Interviewer: How does a binder cover exposed hydrophobic side chains when charged groups and backbone in need of hydrogen bonds lie right beside them? That is the problem at this site on ketohydroxyglutarate aldolase from Actinomycetes.

The target sequence, possibly a single domain, is: MDQNIMVTVEDAHQERIKAVADQLRAAGMRVRQVLPTIGVITGTVPESHRDAIDNVGGVARVEEQEAPRVPPPDAEIQ

The starting design, a 90-residue minibinder, is: GEELRVRFLRLRVRDINSNVKLFAEALRKAATKEPPTFRAEKLNTTIMVVLRGDYLDFYVYSRGLSAEESLEVFDEVMSEVVDKIKKLLQ

Computed backbone of the complex, before any changes:
Amino acid sequence: MDQNIMVTVEDAHQERIKAVADQLRAAGMRVRQVLPTIGVITGTVPESHRDAIDNVGGVARVEEQEAPRVPPPDAEIQ
Amino acid sequence: GEELRVRFLRLRVRDINSNVKLFAEALRKAATKEPPTFRAEKLNTTIMVVLRGDYLDFYVYSRGLSAEESLEVFDEVMSEVVDKIKKLLQ
């Protein structure tokens, strides 16, 4: 079963984020987007490869793309 | 509003590229209330960025756009803001 994930890249710049994306692909991620300004790579990964994503060099954080429907701070304060 | 907003990403300011650091610094200086908050609307997408200590919480919501399209709009907005900040610092 594939999971939608968002990967945050350490010290991201265009050349580095591109290299990290290639490494994520080699680890089993189907890369959908590379967002260089905010340093994020999105895509899907099979559950069997999820742990491998955490071990890719340059990965700071991995989050499942689906988040609870939690409003932004001013809306959540409501 | 009825805008549906989801915190899609939390970035540690120290761990992220220089663009995000620059944005966080500018947001901290410009804020008129706590927590420092940036809001922008472009196309069908609302973007909010909240500075919480050493973290930036990113929220994106769109009507009629896919998640991929919404993130692309978000990255473009951030690029535009960062470029403006860089020009002011020259």
């Amino acid at each position: 079963m594939d999971q939608n994930i968002m990967v945050t890249v350490e010290d991201a710049h265009q050349e580095r984020i591109k290299a990290v994306a290639d490494q994520l692909r080699a680890a089993g991620m189907r890369v959908r987007q590379v967002l260089p300004t905010i340093g994020v790579i999105t895509g899907t990964v099979p559950e069997s490869h999820r742990d491998a994503i955490d071990n890719v060099g340059g990965v700071a954080r991995v989050e499942e793309q689906e988040a609870p429907r939690v409003p932004p701070p001013d809306a959540e304060i409501q | 509003g009825e805008e549906l907003r989801v915190r899609f990403l939390r970035l540690r300011v120290r761990d992220i590229n220089s663009n995000v650091k620059l944005f966080a610094e500018a947001l901290r200086k410009a804020a008129t209330k706590e927590p420092p908050t940036f809001r922008a609307e472009k196309l069908n997408t609302t973007i909010m960025v909240v500075l919480r200590g050493d973290y930036l919480d990113f929220y994106v919501y769109s009507r009629g756009l896919s998640a991929e399209e919404s993130l692309e709009v978000f990255d473009e907005v951030m690029s535009e803001v960062v470029d403006k900040i860089k020009k002011l610092l020259q």

Designer: Every structure and binding outcome here is a computational prediction, not a measurement. At the start, the binder's second helix lies along the target from Arg32 to Ile38, while its sheet meets the target's Pro72 and Pro73.

Interviewer: In the binder's third strand, what comes of methionine 48 to threonine with valine 50 to methionine?

Designer: The predicted effect is neutral. The original residues rest on the target's Pro72 and Pro73, while their replacements only graze its Ile77. New packing between binder Ile16 and target Thr8 may compensate. Only improvements are carried forward, so the start remains the best design so far.

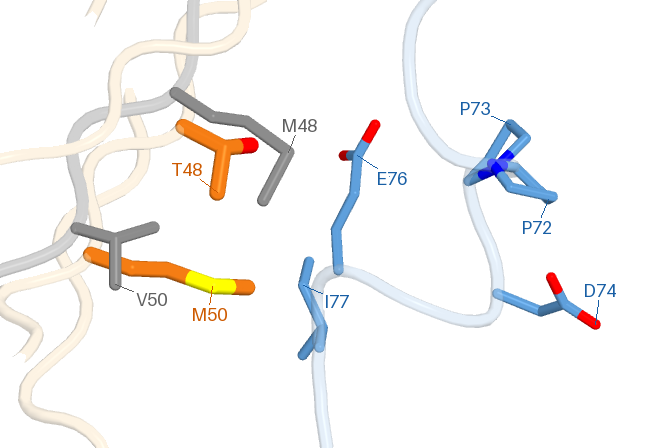
Methionine 48 to threonine and valine 50 to methionine near target Pro72, Pro73 and Ile77, with old side chains gray, new ones orange and target residues blue. Throughout, dashed lines are the polar contacts of just the one model drawn; the text goes by what most predictions agree on, which may be fewer bonds.

Interviewer: And glutamate 68 to glutamine, in the second helix?

Designer: It is expected to make little difference. Glutamate forms a salt bridge with target Arg32 and a backbone hydrogen bond with Gln33. Neutral glutamine hardly reaches either and the binder shifts, so those bonds appear dispensable.

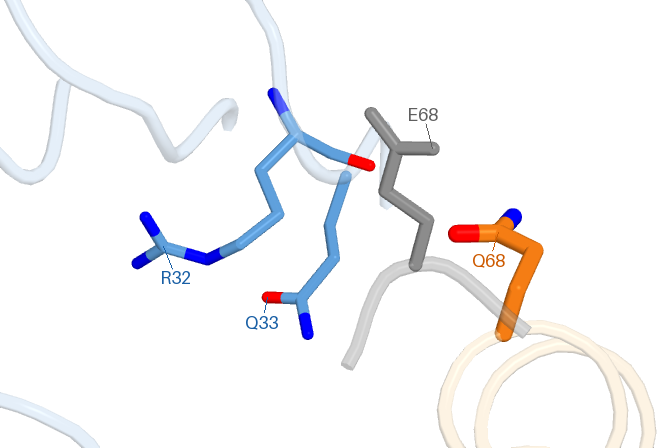
Glutamate 68 to glutamine, beside target Arg32 and Gln33.

Interviewer: What about asparagine 17 to glutamine with aspartate 75 to valine?

Designer: The predicted effect is strongly negative. Binder Asn17, in a loop, hydrogen-bonds to the backbone of target Thr37, and binder Asp75, in the second helix, bonds to target Thr37 and Ile38. The mutant cannot be placed reliably. Losing those bonds is a plausible cause, though either mutation could be responsible.

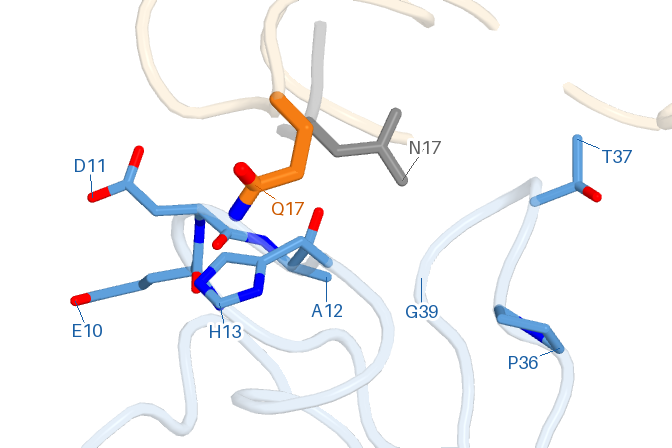
Asparagine 17 to glutamine, laid onto the earlier design's pose near target Ala12 and Thr37.

Interviewer: In the first strand, how do leucine 9 to valine and arginine 10 to lysine fare?

Designer: By the model, binding is about as likely as before. Position 9 trades a glancing touch on target Ile38 for packing against Met6, and position 10 still only skims target Glu63. Some packing on target Pro73 disappears, perhaps cancelling any gain.

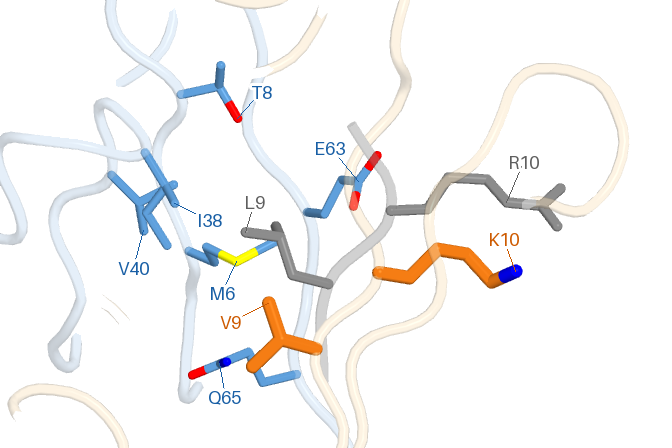
Leucine 9 to valine and arginine 10 to lysine, near target Met6, Ile38 and Glu63.

Interviewer: What does leucine 71 to histidine do in the second helix?

Designer: The prediction hardly moves. Leucine lies against target Leu35, whereas the more polar histidine meets Gln33. The binder shifts and loses some hydrogen bonding, but its Leu11 reaches target Met6 and Ile38, which may balance the loss.

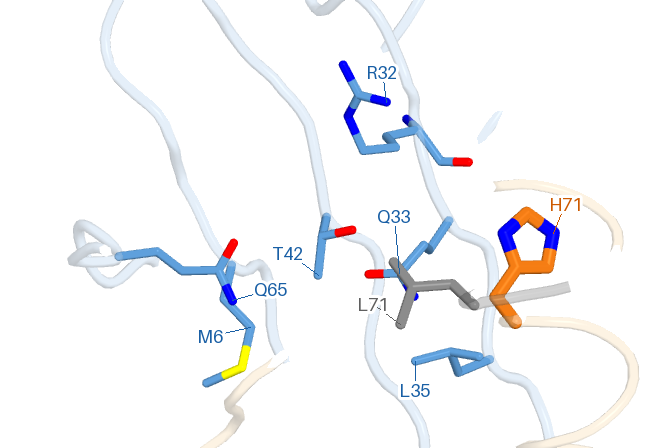
Leucine 71 to histidine, near target Gln33 and Leu35.

Interviewer: Suppose glutamate 68 to glutamine comes with aspartate 75 to leucine?

Designer: That is expected to hurt, and no dependable bound arrangement emerges. Since the glutamine alone is neutral, suspicion falls on the leucine, whose side chain cannot reproduce aspartate's hydrogen bonds to target Thr37 and Ile38.

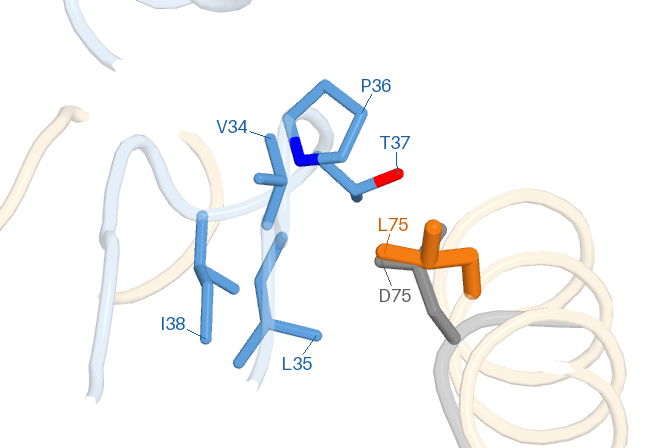
Aspartate 75 to leucine, beside target Leu35, Thr37 and Ile38.

Interviewer: How about arginine 7 to valine with valine 20 to methionine?

Designer: The predicted effect is strongly positive, making this the best design so far. In the first helix, valine 20 scarcely reaches target Thr37 and Ile38, while the longer methionine settles against Ile38. Binder Leu11 also gains packing on target Met6 and Val40, and binder Asp15 on target Arg61. Position 7, in the first strand, has no lasting contact either way. Better hydrophobic coverage by methionine is thus the likelier explanation, but neither mutation appears alone, and both carry forward.

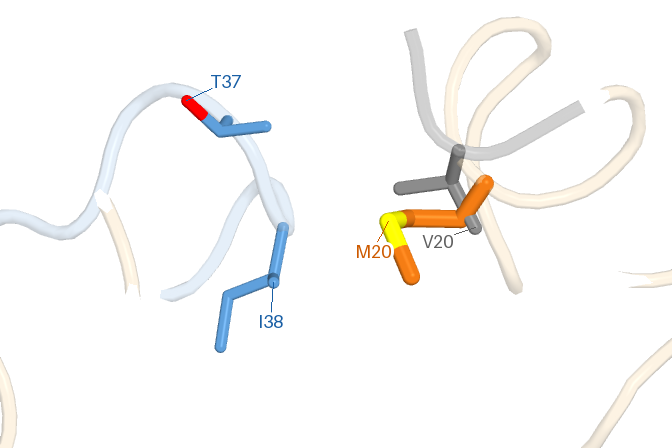
Valine 20 to methionine, beside target Thr37 and Ile38.

Interviewer: On that background, what follows from asparagine 17 to methionine and glutamate 68 to threonine?

Designer: This design is less likely to bind, by the model. Methionine touches target Ala12, His13 and Gly39 but gives up asparagine's hydrogen bonds to Gln14 and the Thr37 backbone. Threonine keeps the backbone bond to target Gln33 but loses the Arg32 salt bridge. The new packing apparently cannot repay the combined polar losses.

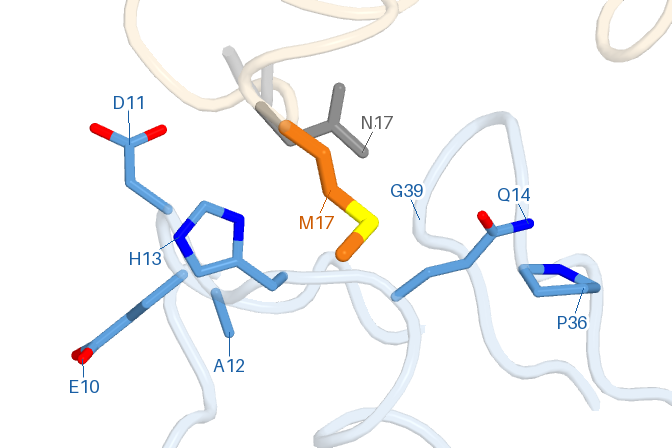
Asparagine 17 to methionine, among target Ala12, His13, Gln14 and Gly39.

Interviewer: And glutamate 68 to isoleucine with aspartate 75 to valine?

Designer: Their predicted effect is negative. Isoleucine lets go of target Arg32 and Gln33, and valine rests on target Leu35 and Pro36 without bonding to Thr37 or Ile38. Hydrocarbon probably leaves that loop's polar groups unsatisfied, although both mutations may contribute.

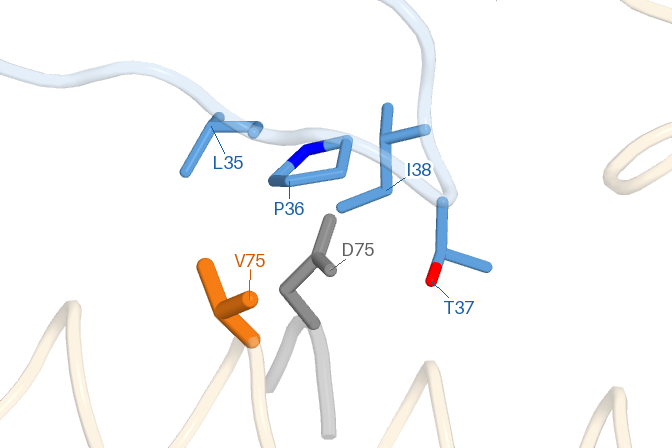
Aspartate 75 to valine, beside target Leu35, Pro36, Thr37 and Ile38.

Interviewer: What happens with asparagine 17 to tryptophan and serine 18 to glutamate?

Designer: They are expected to hurt badly. Tryptophan lies against target Asp11, Ala12 and Thr37 without asparagine's hydrogen bonds. Serine, in the first helix, hydrogen-bonds to target Asp11, whereas glutamate makes only faint contact and may be repelled by the like charge. Bulk, charge or both could be at fault.

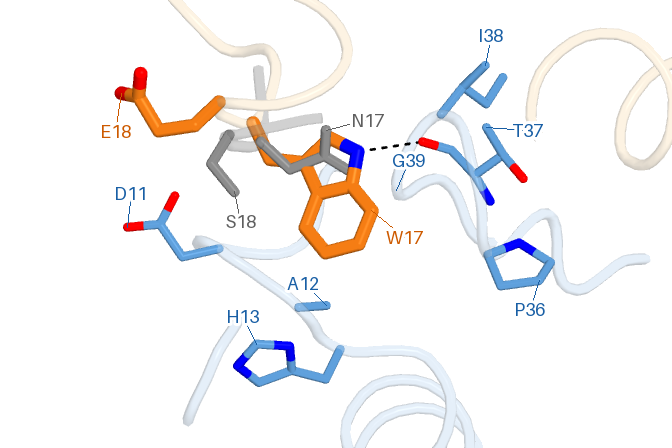
Asparagine 17 to tryptophan and serine 18 to glutamate, near target Asp11, Ala12 and Thr37.

Interviewer: What about tyrosine 59 to alanine, in the fourth strand?

Designer: No real change is predicted. The ring's packing on target Val70 and Pro71 vanishes and the binder shifts, bringing its Leu9 against target Met6. This suggests that the proline-rich stretch contributes little that cannot be replaced.

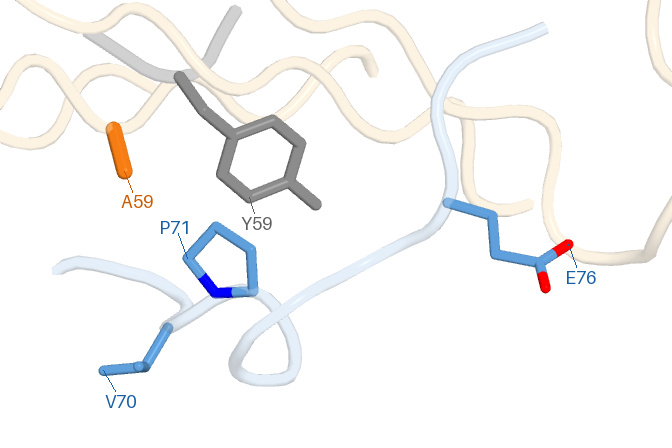
Tyrosine 59 to alanine, near target Val70 and Pro71.

Interviewer: And aspartate 75 to phenylalanine on its own?

Designer: By the model, the design is far less likely to bind. Aspartate's small carboxylate bonds to the target's loop at Thr37 and Ile38. A large nonpolar ring cannot do that and may crowd the loop, but the mutant's placement is too uncertain to say.

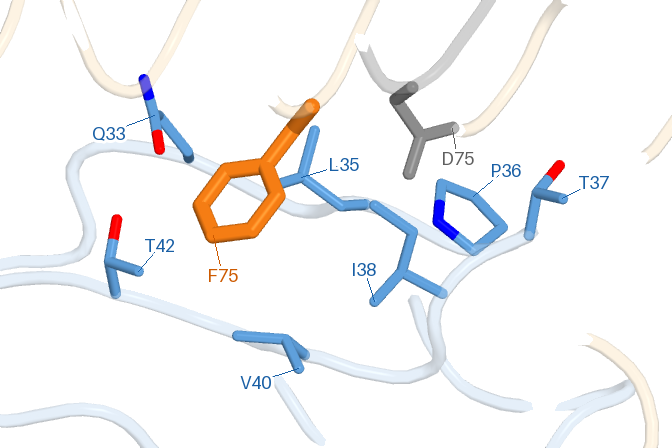
Aspartate 75 to phenylalanine, near target Leu35, Thr37 and Ile38.

Interviewer: How do glutamate 34 to lysine and arginine 63 to lysine compare?

Designer: They leave the prediction essentially level. Both sit in binder loops with no persistent target contact before or after, which probably explains why even a charge reversal is tolerated.

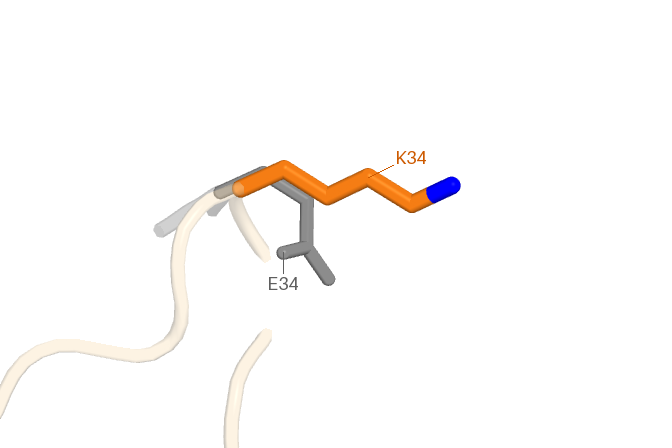
Glutamate 34 to lysine, with no target residue close enough to be drawn.

Interviewer: What of arginine 12 to valine with serine 79 to lysine?

Designer: The pair is expected to help, and both join the best design so far. Arginine in the first strand puts a positive charge near target Arg61, whereas valine packs against that residue. In the second helix, lysine rests on target Thr37 as serine does. Relief of repulsion seems the best explanation, though lysine may share the credit.

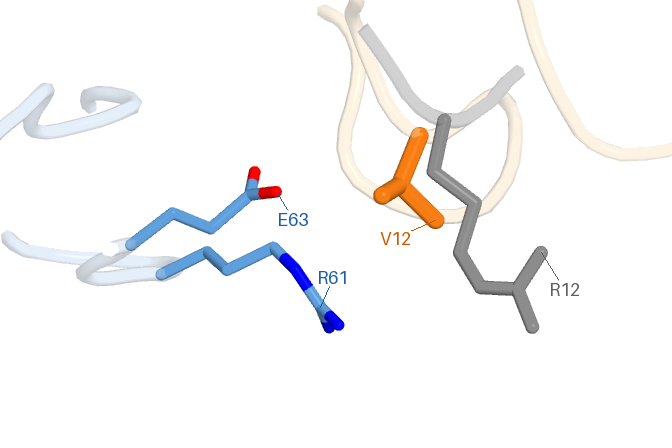
Arginine 12 to valine, beside target Arg61 and Glu63.

Interviewer: From there, what does methionine 48 to glutamate do?

Designer: Its predicted effect is negligible. Methionine by now only brushes target Ile77, and glutamate holds no stable contact, so there seems to be little to lose.

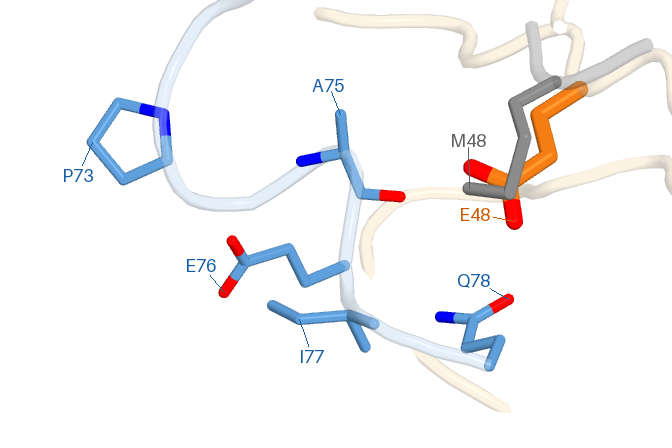
Methionine 48 to glutamate, near target Pro73 and Ile77.

Interviewer: And valine 12 to proline with tyrosine 59 to tryptophan?

Designer: Binding becomes less likely, by the model. The contacts do not explain it: position 12 still meets target Arg61, and position 59 still grazes target Val70 and Pro71. Proline lacks a backbone amide hydrogen and may disturb the strand, but tryptophan cannot be ruled out.

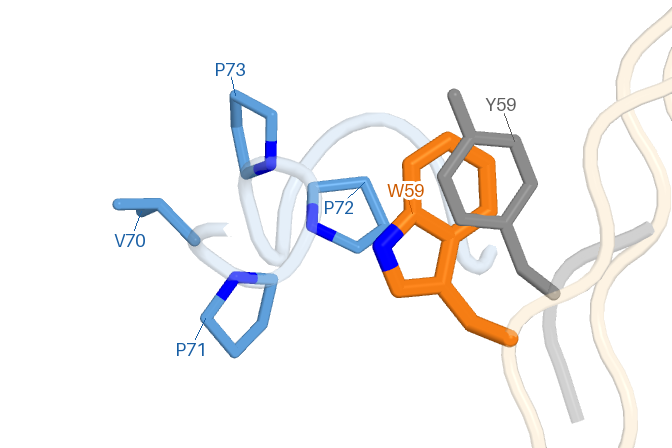
Tyrosine 59 to tryptophan, near target Val70 and Pro71.

Interviewer: How does aspartate 75 to threonine fare?

Designer: The predicted effect is large and negative. Threonine leans on target Pro36 and loses aspartate's hydrogen bonds to Thr37 and Ile38, while packing on target Asp11, Arg32 and Arg61 is lost elsewhere. Polarity alone seems insufficient, and the loop probably needs the carboxylate's charge and geometry.

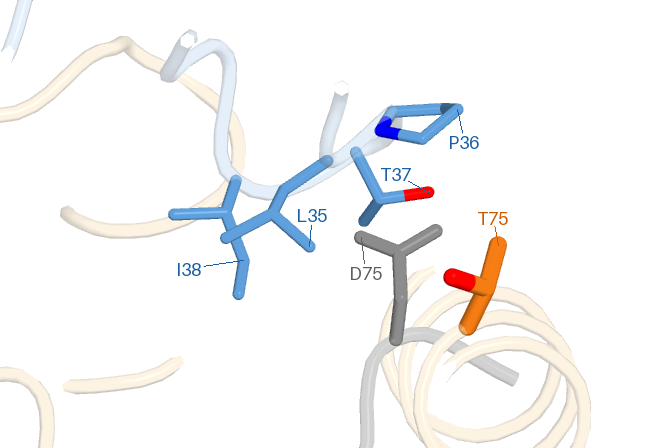
Aspartate 75 to threonine, beside target Pro36, Thr37 and Ile38.

Interviewer: What about glutamate 3 to lysine with tyrosine 61 to phenylalanine?

Designer: They are expected neither to help nor to hurt. Position 3, in a loop, has no steady partner in either form. In the fourth strand, phenylalanine keeps tyrosine's contact with target Ile77 but loses Pro73, apparently at little cost.

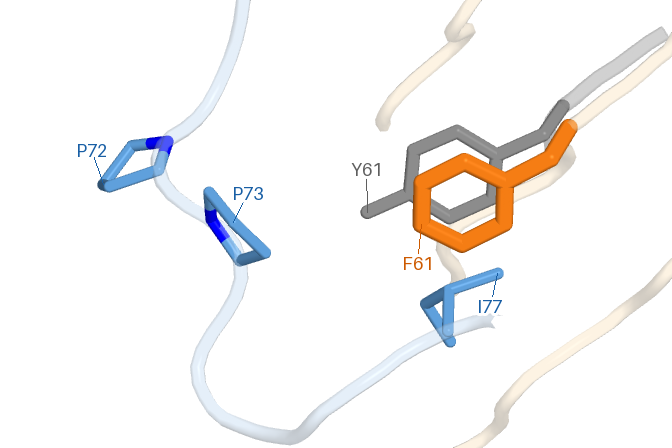
Tyrosine 61 to phenylalanine, near target Pro73 and Ile77.

Interviewer: And phenylalanine 74 to leucine, in the second helix?

Designer: The predicted effect is positive, and the mutation is kept. Both side chains sit against target Ile38, and binder Asp75 even loses a backbone hydrogen bond to target Thr37, so the contacts offer no clear reason. The smaller leucine may simply fit more comfortably.

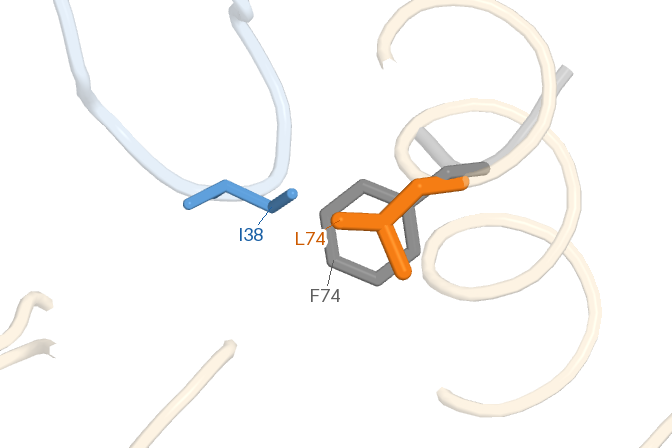
Phenylalanine 74 to leucine, beside target Ile38.

Interviewer: Which design comes out best overall?

Designer: That one, which the model finds far more likely to bind than the start. It combines arginine 7 to valine, arginine 12 to valine, valine 20 to methionine, phenylalanine 74 to leucine and serine 79 to lysine.

Its sequence is: GEELRVVFLRLVVRDINSNMKLFAEALRKAATKEPPTFRAEKLNTTIMVVLRGDYLDFYVYSRGLSAEESLEVLDEVMKEVVDKIKKLLQ

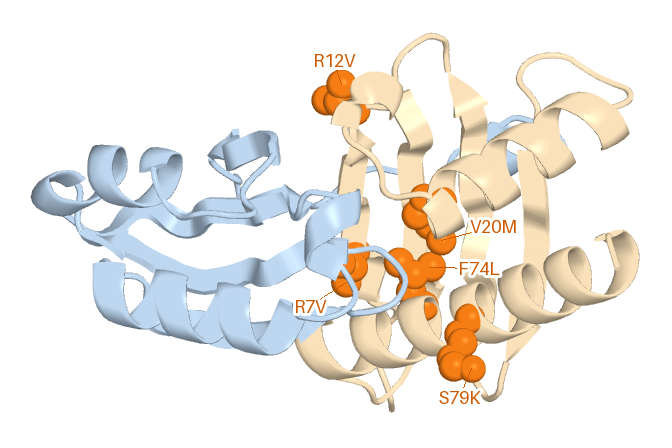
The whole final complex, with the target pale blue, the binder pale orange and side chains that differ from the start as orange spheres.

Interviewer: So what does this target want from a binder?

Designer: The predictions favor hydrogen bonds to the target's loop at Thr37 and Ile38, surrounded by hydrophobic packing. Binder Asp75 is the clearest requirement, since every design replacing it fares worse. Small polar residues at binder positions 17 and 18 also look valuable, bonding to that loop and to target Gln14 and Asp11, though that evidence comes from paired mutations.

Around target Ile38, they favor flexible nonpolar side chains, namely binder Leu11, Met20, Leu74 and Met78. Opposite target Arg61, they favor an uncharged valine at binder position 12, with binder Asp15 supplying a salt bridge. Contacts with the target's proline-rich stretch and the salt bridge to its Arg32 appear more negotiable. The predictions argue against positive charge facing target Arg61, probably against proline in the binder's first strand, and above all against trading the hydrogen bonds to the target's loop for hydrophobic bulk.